The target is a potassium channel tetramerisation-type BTB domain-containing protein from the rotifer Brachionus, and the sequence used may be just one domain of it.

Target sequence: MDAIEINVGGCIFTTSLNSLTKYNDSVFCKMVNGTHPIGKDKNNLPFIDRSPILFEYILQYLRTDQLDLHKLTNDQTVSLYKALLNEARFYNLKTMIFFLENKIRN

Starting minibinder: GMTSKDIKKLLKKRLKKFEKYARKVRKQGGADSPDVDPEILEAYEFAEDQVAILQNMLRQLAESQARQAAQ

Computed backbone of the complex, before any changes:
């Protein structure tokens, strides 16, 4: 297992390098291969100035190709889909974007 | 996904870029000189950050491997 740390919004997340780089066109792969600008924190971790709370859902998607939103009300779910769509666009997660756009439209 | 070998290969590329821009910055008077082209300084600093990030990733991957070997 090739575990690495990443700093998102000040929160440290640990995940496998393989999971993080699952989608070749993602910002995560581009940060690692140097084609996307990335900050670093004082411990030389990659730093992403985005919501850590929403990043939990991004990691769920990277690990499972699914989003589990069963604990939310209908109104909270729509608001969350819109917020997650902004994040999926930022990370360039194309299949997640397509899924969220369909959920919001329907 | 990427492997440790991919990270090592990328680090070699980033070190070459860092050395290239370090030479350019030095020829223009060093990182603190007002004579350094701002675009060159930015590229130098970006390459420096990339090297630091990749070196730390390799360190973490090596530590993860050592923990697994000790089990």
């Amino acid at each position: 297992m090739d575990a690495i740390e990443i700093n998102v919004g000040g929160c440290i997340f640990t995940t496998s390098l393989n999971s993080l780089t699952k989608y070749n066109d993602s910002v995560f792969c581009k940060m690692v291969n140097g084609t996307h600008p990335i900050g670093k924190d004082k411990n030389n971790l990659p730093f992403i100035d985005r919501s850590p709370i929403l990043f939990e859902y991004i990691l769920q998607y990277l690990r499972t190709d699914q989003l589990d939103l069963h604990k939310l009300t209908n109104d909270q779910t729509v608001s969350l889909y819109k917020a997650l769509l902004n994040e999926a666009r930022f990370y360039n997660l194309k299949t997640m974007i397509f899924f969220l756009e369909n959920k919001i439209r329907n | 996904g990427m492997t440790s070998k991919d990270i090592k290969k990328l680090l070699k590329k980033r070190l070459k870029k860092f050395e290239k821009y370090a030479r350019k910055v030095r020829k223009q008077g060093g990182a603190d000189s007002p004579d350094v082209d701002p675009e060159i300084l930015e590229a130098y600093e970006f390459a420096e950050d990339q090297v630091a990030i990749l070196q730390n990733m390799l360190r973490q991957l090596a530590e993860s491997q050592a923990r697994q070997a000790a089990q």

The site ran from the target's N-terminal residues and strand (Met1 to Glu5), across a helical patch including Leu17, Thr21 and Val32, to a loop bearing Lys40, Asn44 and Pro46. The 71-residue binder met the patch mainly with its N-terminal loop and first helix, while its second helix stretched from the target's loop to its N-terminus. All structures and binding effects described here were predictions from computer-built interfaces, not measurements.

## Candidate 1: K17M

K17M was predicted to leave binding about the same. Neither lysine nor methionine at this first-helix position made steady contact with the target. Binder Phe46 picked up a contact with target Gly34, but the starting design remained the current lead.

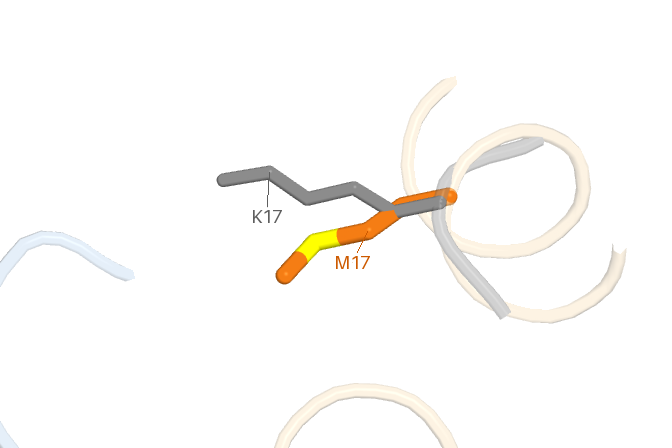
K17M, with no target residue near enough to draw; close-ups show the old side chain in gray, the new one in orange and target residues in blue. These views use one predicted model apiece and draw its polar contacts as dashes; the discussion ignores those that don't recur across predictions.

## Candidate 2: D49N

With D49N, the design was expected to be a much weaker binder. Binder Asp49, in the second helix, had rested against target Lys40, and the variant could not be placed reliably. Asparagine keeps the size but removes the negative charge, so an attraction to the lysine may have been lost.

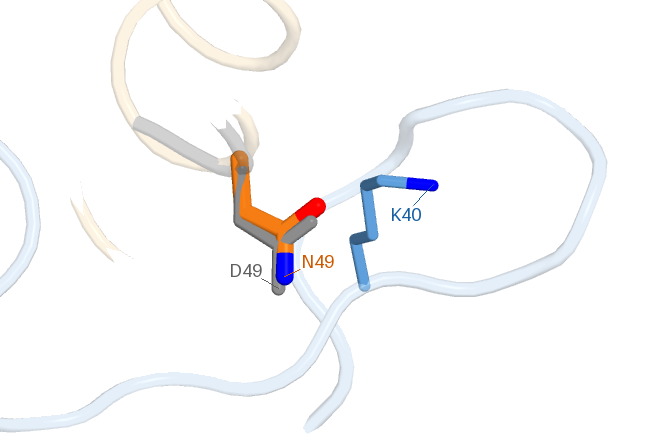
D49N beside target Lys40, overlaid on the earlier design's pose.

## Candidate 3: M2Y

M2Y made no appreciable difference to predicted binding and was not kept. In the binder's N-terminal loop, Met2 had nestled among target Leu17, Thr21, Cys29 and Val32, its backbone hydrogen-bonded to Thr21. Tyrosine kept all of this except Cys29 and added contact and a hydrogen bond with target Asn33, apparently an even trade.

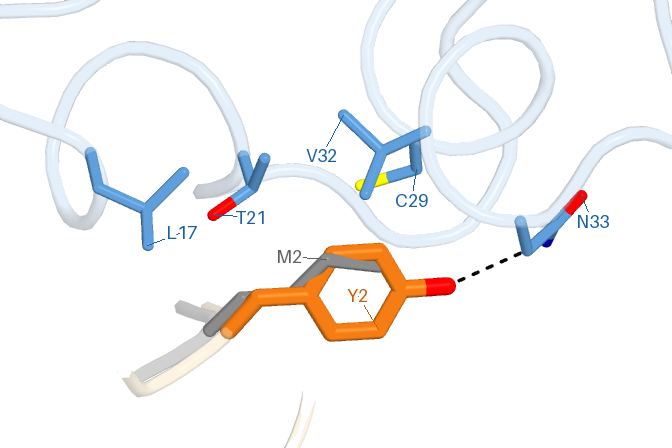
M2Y among target Leu17, Thr21, Cys29, Val32 and Asn33.

## Candidate 4: D49E

The D49E variant was predicted to bind far more weakly, and no dependable binding arrangement emerged. Glutamate retains the charge of binder Asp49 but carries it one methylene farther out. Charge alone was therefore not enough beside target Lys40, and the carboxylate's position probably mattered too.

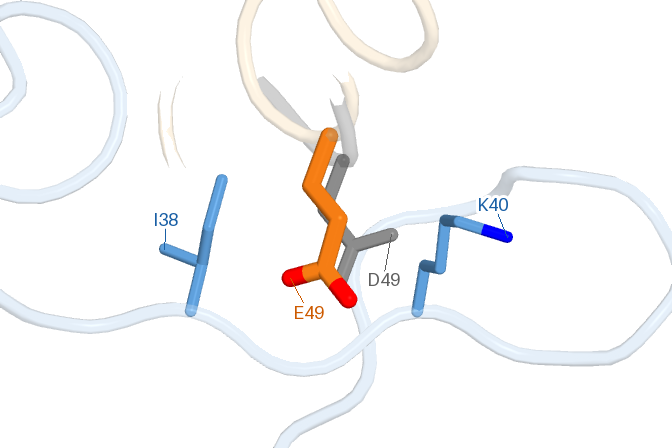
D49E near target Ile38 and Lys40.

## Candidate 5: Q60E+L61N+S64A+Q68R

Q60E+L61N+S64A+Q68R was expected to be a much weaker binder, with no convincing placement. Binder Gln60 had hydrogen-bonded to the backbone of target Glu5, Ser64 and Gln68 to that of target Met1, and Leu61 had covered target Asp2 and Ile4. The substitutions put an acid beside an acid, removed a hydroxyl and made a hydrophobic contact polar; any of these could have contributed.

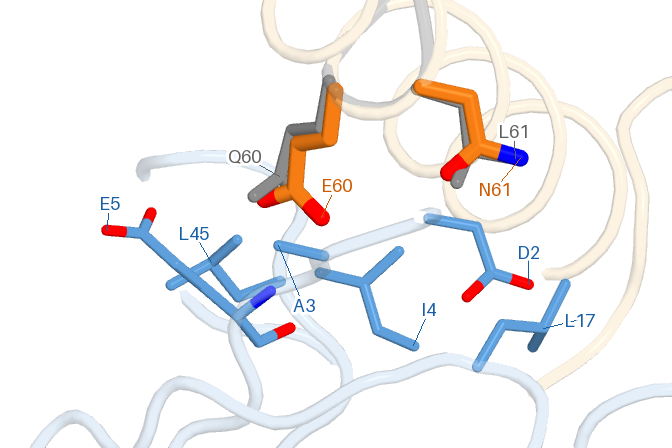
Q60E and L61N near target Asp2, Ile4 and Glu5, overlaid on the earlier design's pose.

## Candidate 6: L10N+I53K

Combining L10N+I53K gave a design predicted to bind far more weakly. Binder Leu10 had lain against target Val32 and Asn33, and binder Ile53 against target Lys40 and Pro46. The variant's position was uncertain, but it gave up hydrophobic side chains on both helices and may have brought like charges together at target Lys40.

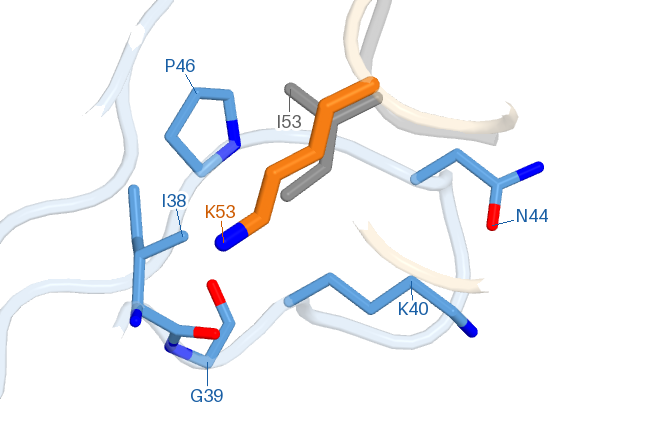
I53K near target Lys40, Asn44 and Pro46, overlaid on the earlier design's pose.

## Candidate 7: N56T+L61I

N56T+L61I was predicted to bind more tightly and became the current lead. Both second-helix positions kept their partners, Thr56 against target Asn44 and Ile61 against target Asp2 and Ile4. Nearby, binder Met57 now reached target Ile4, and binder Gln60 gained a hydrogen bond to the side chain of target Glu5. The β-branched pair may have seated the helix better against the strand, though their effects were not separated.

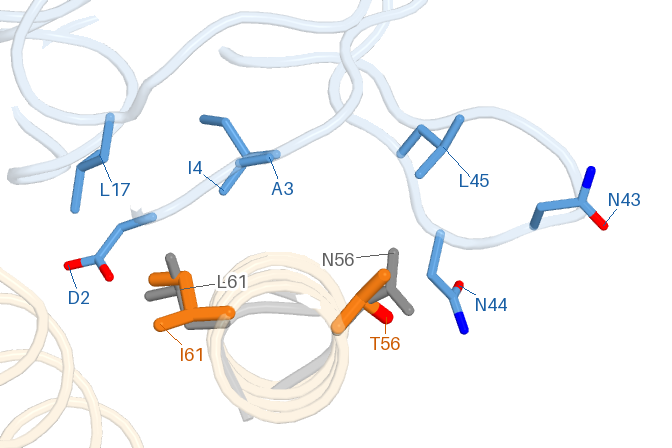
L61I and N56T with target Asp2, Ile4 and Asn44.

## Candidate 8: M2F+I53A+L54I+Q68P

Against the new lead, M2F+I53A+L54I+Q68P was expected to be a far weaker binder and lacked a well-defined pose. Binder Met2 had occupied the helical patch, and Leu54 had only grazed target Val32. Alanine removed most of the side chain that had met target Ile38, Lys40 and Pro46. Proline, a poor helix former, replaced the glutamine bonded to target Met1. No single cause could be assigned.

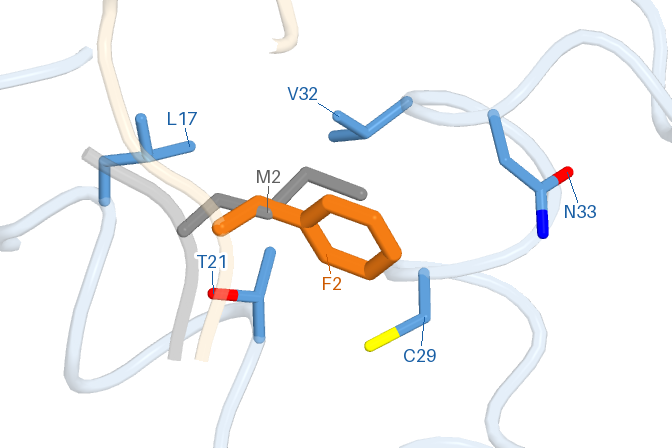
M2F among target Leu17, Thr21, Cys29, Val32 and Asn33.

## Candidate 9: M2I

M2I alone was predicted to bind much more weakly. Isoleucine kept target Thr21 and Val32 and touched Cys29, but lost Leu17. Despite some new contacts elsewhere, binder Gly1 lost its hydrogen bond to target Asn18, binder Leu10 left target Val32, and binder Met57 left target Ile4. Branching close to the backbone probably fitted this spot poorly and shifted the binder.

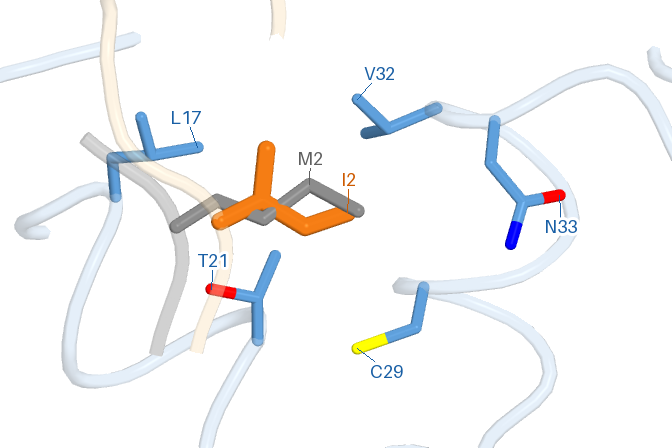
M2I among target Leu17, Thr21, Cys29, Val32 and Asn33.

## Candidate 10: G1N+D49Y

The pair G1N+D49Y was expected to be a weaker binder. Binder Asn1 hydrogen-bonded to target Asn18, as glycine's backbone had, and added a backbone bond with target Thr21. Binder Tyr49 kept target Lys40 and reached Pro37 and Ile38, bonding to the latter's backbone, while binder Ile53 lost target Ile38. The richer contacts did not explain the decline, although losing the aspartate may have contributed.

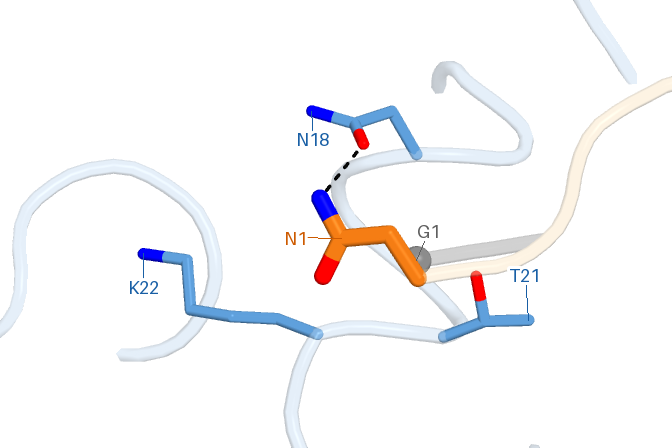
G1N beside target Asn18, Thr21 and Lys22.

## Candidate 11: F46Q+A52H+Q60Y+S64D

For F46Q+A52H+Q60Y+S64D, the prediction was much weaker binding and no trustworthy pose. Binder Phe46 had only brushed target Gly34, whereas binder Ala52 had sat against target Asn44, where histidine might be crowded. Tyrosine removed the amide that had bonded to target Glu5, and aspartate replaced the hydroxyl bonded to target Met1 with a negative charge near the target's acidic residues.

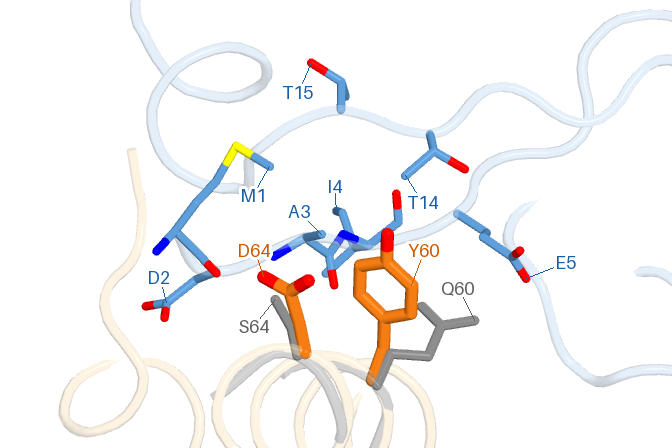
Q60Y and S64D near target Met1 through Glu5, overlaid on the earlier design's pose.

## Candidate 12: M2V

The M2V design was predicted to bind more weakly. Like isoleucine, valine met target Thr21, Cys29 and Val32 but missed Leu17. Again, binder Gly1 lost target Asn18 and binder Met57 lost target Ile4. This suggested that position 2 suited a longer reach without β-branching, though the contacts did not show why valine cost less than isoleucine.

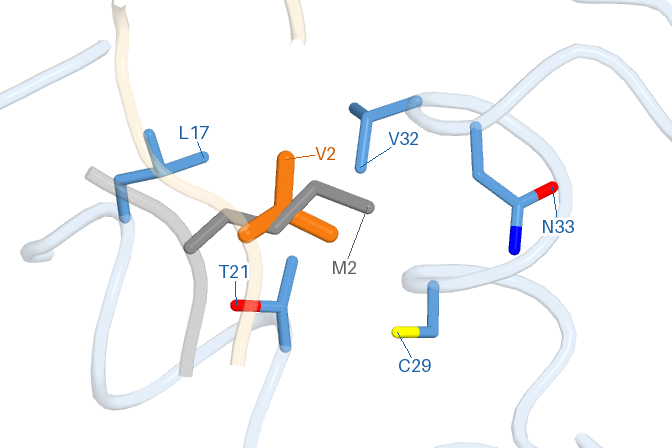
M2V among target Leu17, Thr21, Cys29, Val32 and Asn33.

## Candidate 13: R14A+F46L+L54D+I61V

R14A+F46L+L54D+I61V was expected to be a far weaker binder, and its placement was unresolved. Alanine removed binder Arg14's hydrogen bond to the backbone of target Asn33, and valine shortened the side chain covering target Asp2 and Ile4. Binder Phe46 and Leu54 had been marginal contacts, but aspartate at 54 could have disturbed the binder's helix or placed charge near target Val32.

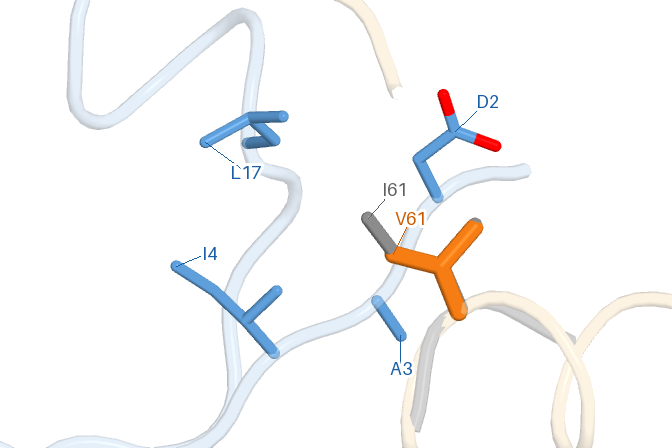
I61V beside target Asp2, Ala3, Ile4 and Leu17.

## Candidate 14: T3Q+R14T

With T3Q+R14T, the design was predicted to bind much more weakly and gave no reliable complex. Binder Thr3 had only skimmed target Leu17, while binder Arg14 had bonded to the backbone of target Asn33. Threonine is shorter than arginine and less favorable in a helix, but the modest contacts at stake did not readily explain so large a drop.

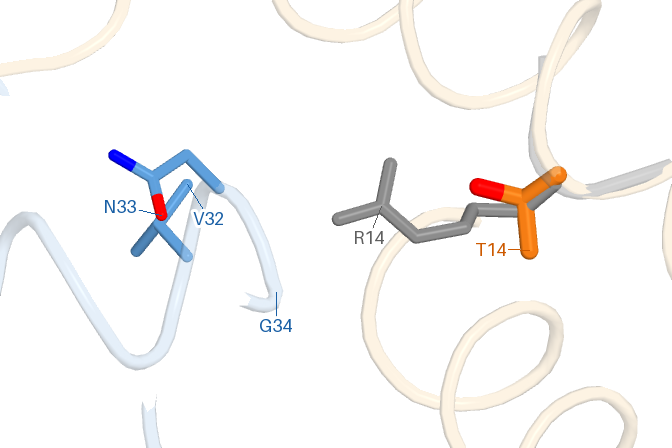
R14T near target Val32, Asn33 and Gly34, overlaid on the earlier design's pose.

## Candidate 15: M2I+L54N+I61V+Q65H

M2I+L54N+I61V+Q65H was expected to be a much weaker binder, without a credible pose. It included M2I, already predicted to be very costly alone. The other substitutions made binder position 54 polar near target Val32, trimmed the contact with target Ile4 and replaced the glutamine bonded to target Asp2. Their own effects could not be read.

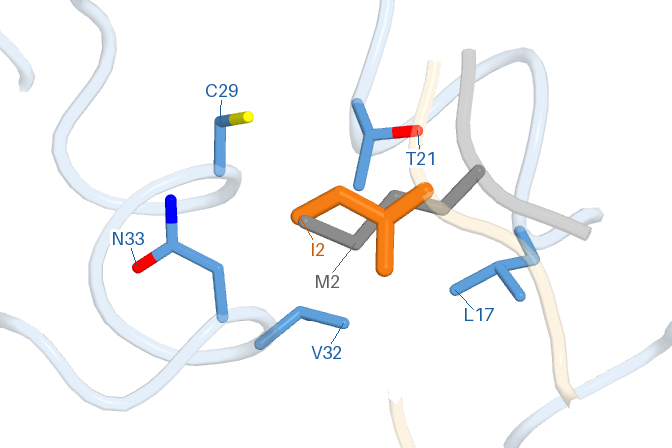
M2I with target Leu17, Thr21, Cys29, Val32 and Asn33.

## Candidate 16: L10F

L10F was expected to be a stronger binder and took over as the current lead. Phenylalanine met the same target residues as leucine, Val32 and Asn33, and its broader ring probably covered them better. Binder Arg14 moved its hydrogen bonding from the backbone of target Asn33 to that of Met31 and Val32, and binder Phe46 came to rest on target Pro37.

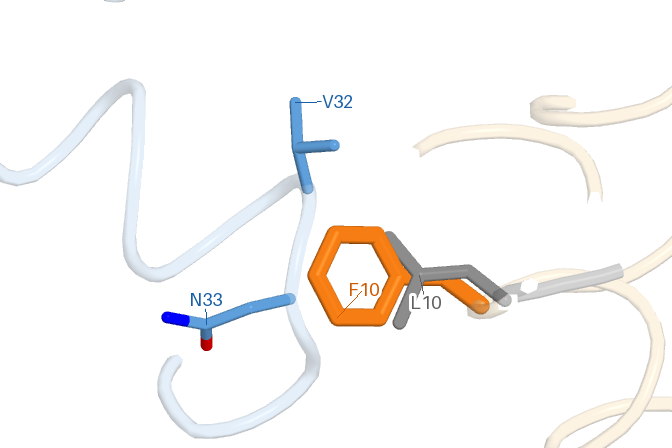
L10F against target Val32 and Asn33.

## Candidate 17: I53L

Swapping isomers with I53L gave a design predicted to bind far more weakly. Leucine kept target Pro46 but exchanged Lys40 for Ile38. Binder Arg14 lost its bonds to the backbone of target Met31 and Val32, and binder Gln50 its bond to that of target Ile38. Hydrophobicity was essentially unchanged, so this loop appeared to select for side-chain shape.

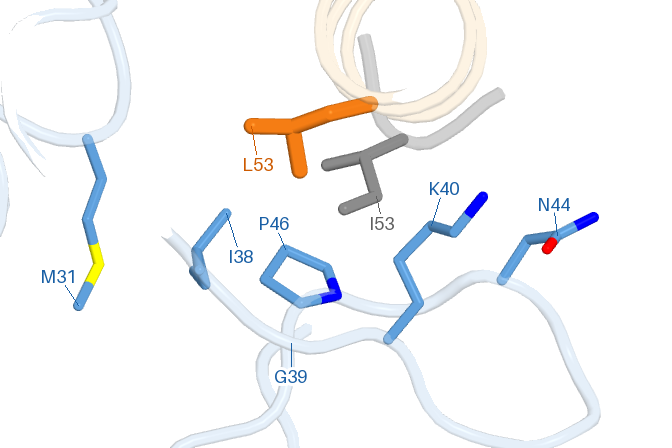
I53L among target Met31, Ile38, Lys40, Asn44 and Pro46.

## Candidate 18: S64A+Q65K

S64A+Q65K was predicted to bind more weakly. Binder Lys65 formed a salt bridge with target Asp2 in place of glutamine's hydrogen bond. However, binder Ala64 could not keep serine's bond to the backbone of target Met1, and binder Gln68 no longer lay against that residue. The ion pair may not have repaid the looser hold on the target's N-terminus.

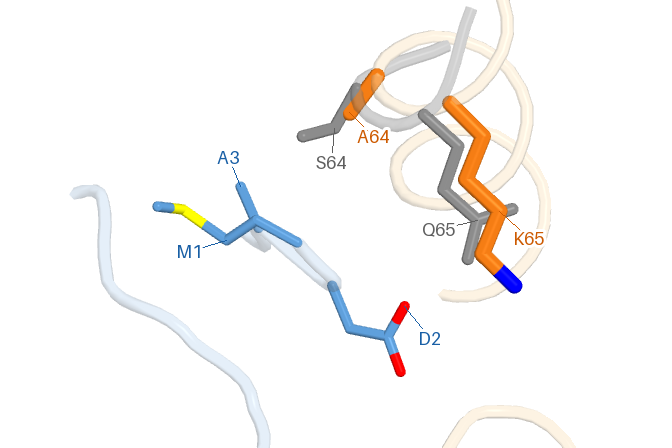
Q65K and S64A beside target Met1, Asp2 and Ala3.

## Candidate 19: M2Y+R14Q+F46Q+M57W

M2Y+R14Q+F46Q+M57W was expected to be a stronger binder and became the current lead. Binder Met57 had touched target Ile4 and Pro46; tryptophan kept these, reached target Leu17, Leu20, Met31 and Val32, and hydrogen-bonded to the backbone of target Glu5. Binder Tyr2 preserved methionine's contacts and bonded to target Asn33, while binder Gln46 stayed on target Pro37. Binder Gln14 gave up arginine's backbone bonds, but binder Gln50 gained one to target Met31.

Filling the hydrophobic hollow with tryptophan was the most plausible source of the gain, especially as M2Y had earlier been neutral, but M57W was never tried alone.

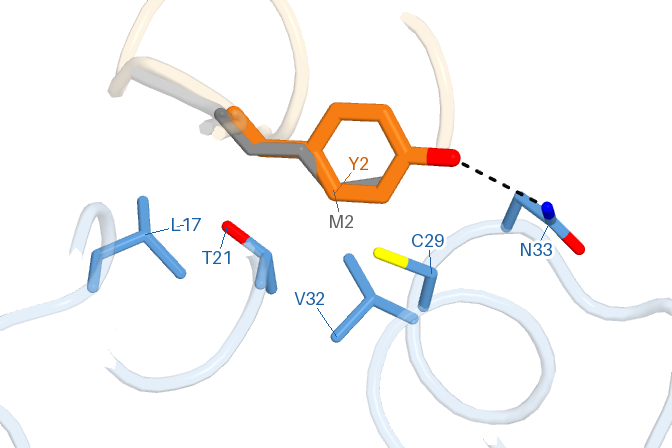
M2Y with target Leu17, Thr21, Cys29, Val32 and Asn33.

## The final design

Candidate 19 was the best overall, carrying M2Y+L10F+R14Q+F46Q+N56T+M57W+L61I. It was predicted to bind much more tightly than the starting design, with a confidently modelled interface.

Final sequence: GYTSKDIKKFLKKQLKKFEKYARKVRKQGGADSPDVDPEILEAYEQAEDQVAILQTWLRQIAESQARQAAQ

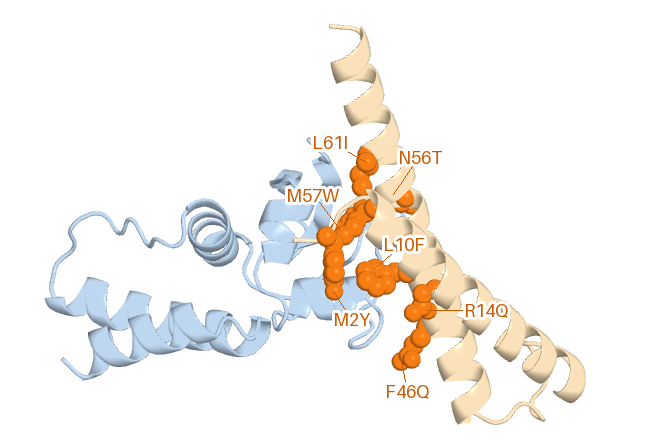
The whole final complex, with the target in pale blue, the binder in pale orange and side chains that differ from the start as orange spheres.

## What this target wants from a binder

The predictions favored broad hydrophobic coverage around target Leu17 and Val32. That meant methionine or tyrosine at binder position 2, phenylalanine at 10 and, on the evidence of a combined change, tryptophan at 57, reaching across to target Ile4 and Pro46.

At the target's Lys40 loop, they favored aspartate at binder position 49 and isoleucine at 53, where even close relatives fared badly. Threonine at binder position 56, against target Asn44, helped when paired with isoleucine at 61, against target Ile4. Along the target's N-terminal stretch, the best designs kept neutral hydrogen-bonding side chains: binder Gln60, Ser64, Gln65 and Gln68.

The predictions argued against β-branched residues at binder position 2, asparagine or glutamate at 49, and leucine at 53. Less certainly, since these came only in combinations, they disfavored polar residues at binder positions 10, 53, 54 and 61, and the loss of Ser64's hydroxyl. Extra hydrogen bonds or a new salt bridge did not by themselves guarantee tighter predicted binding.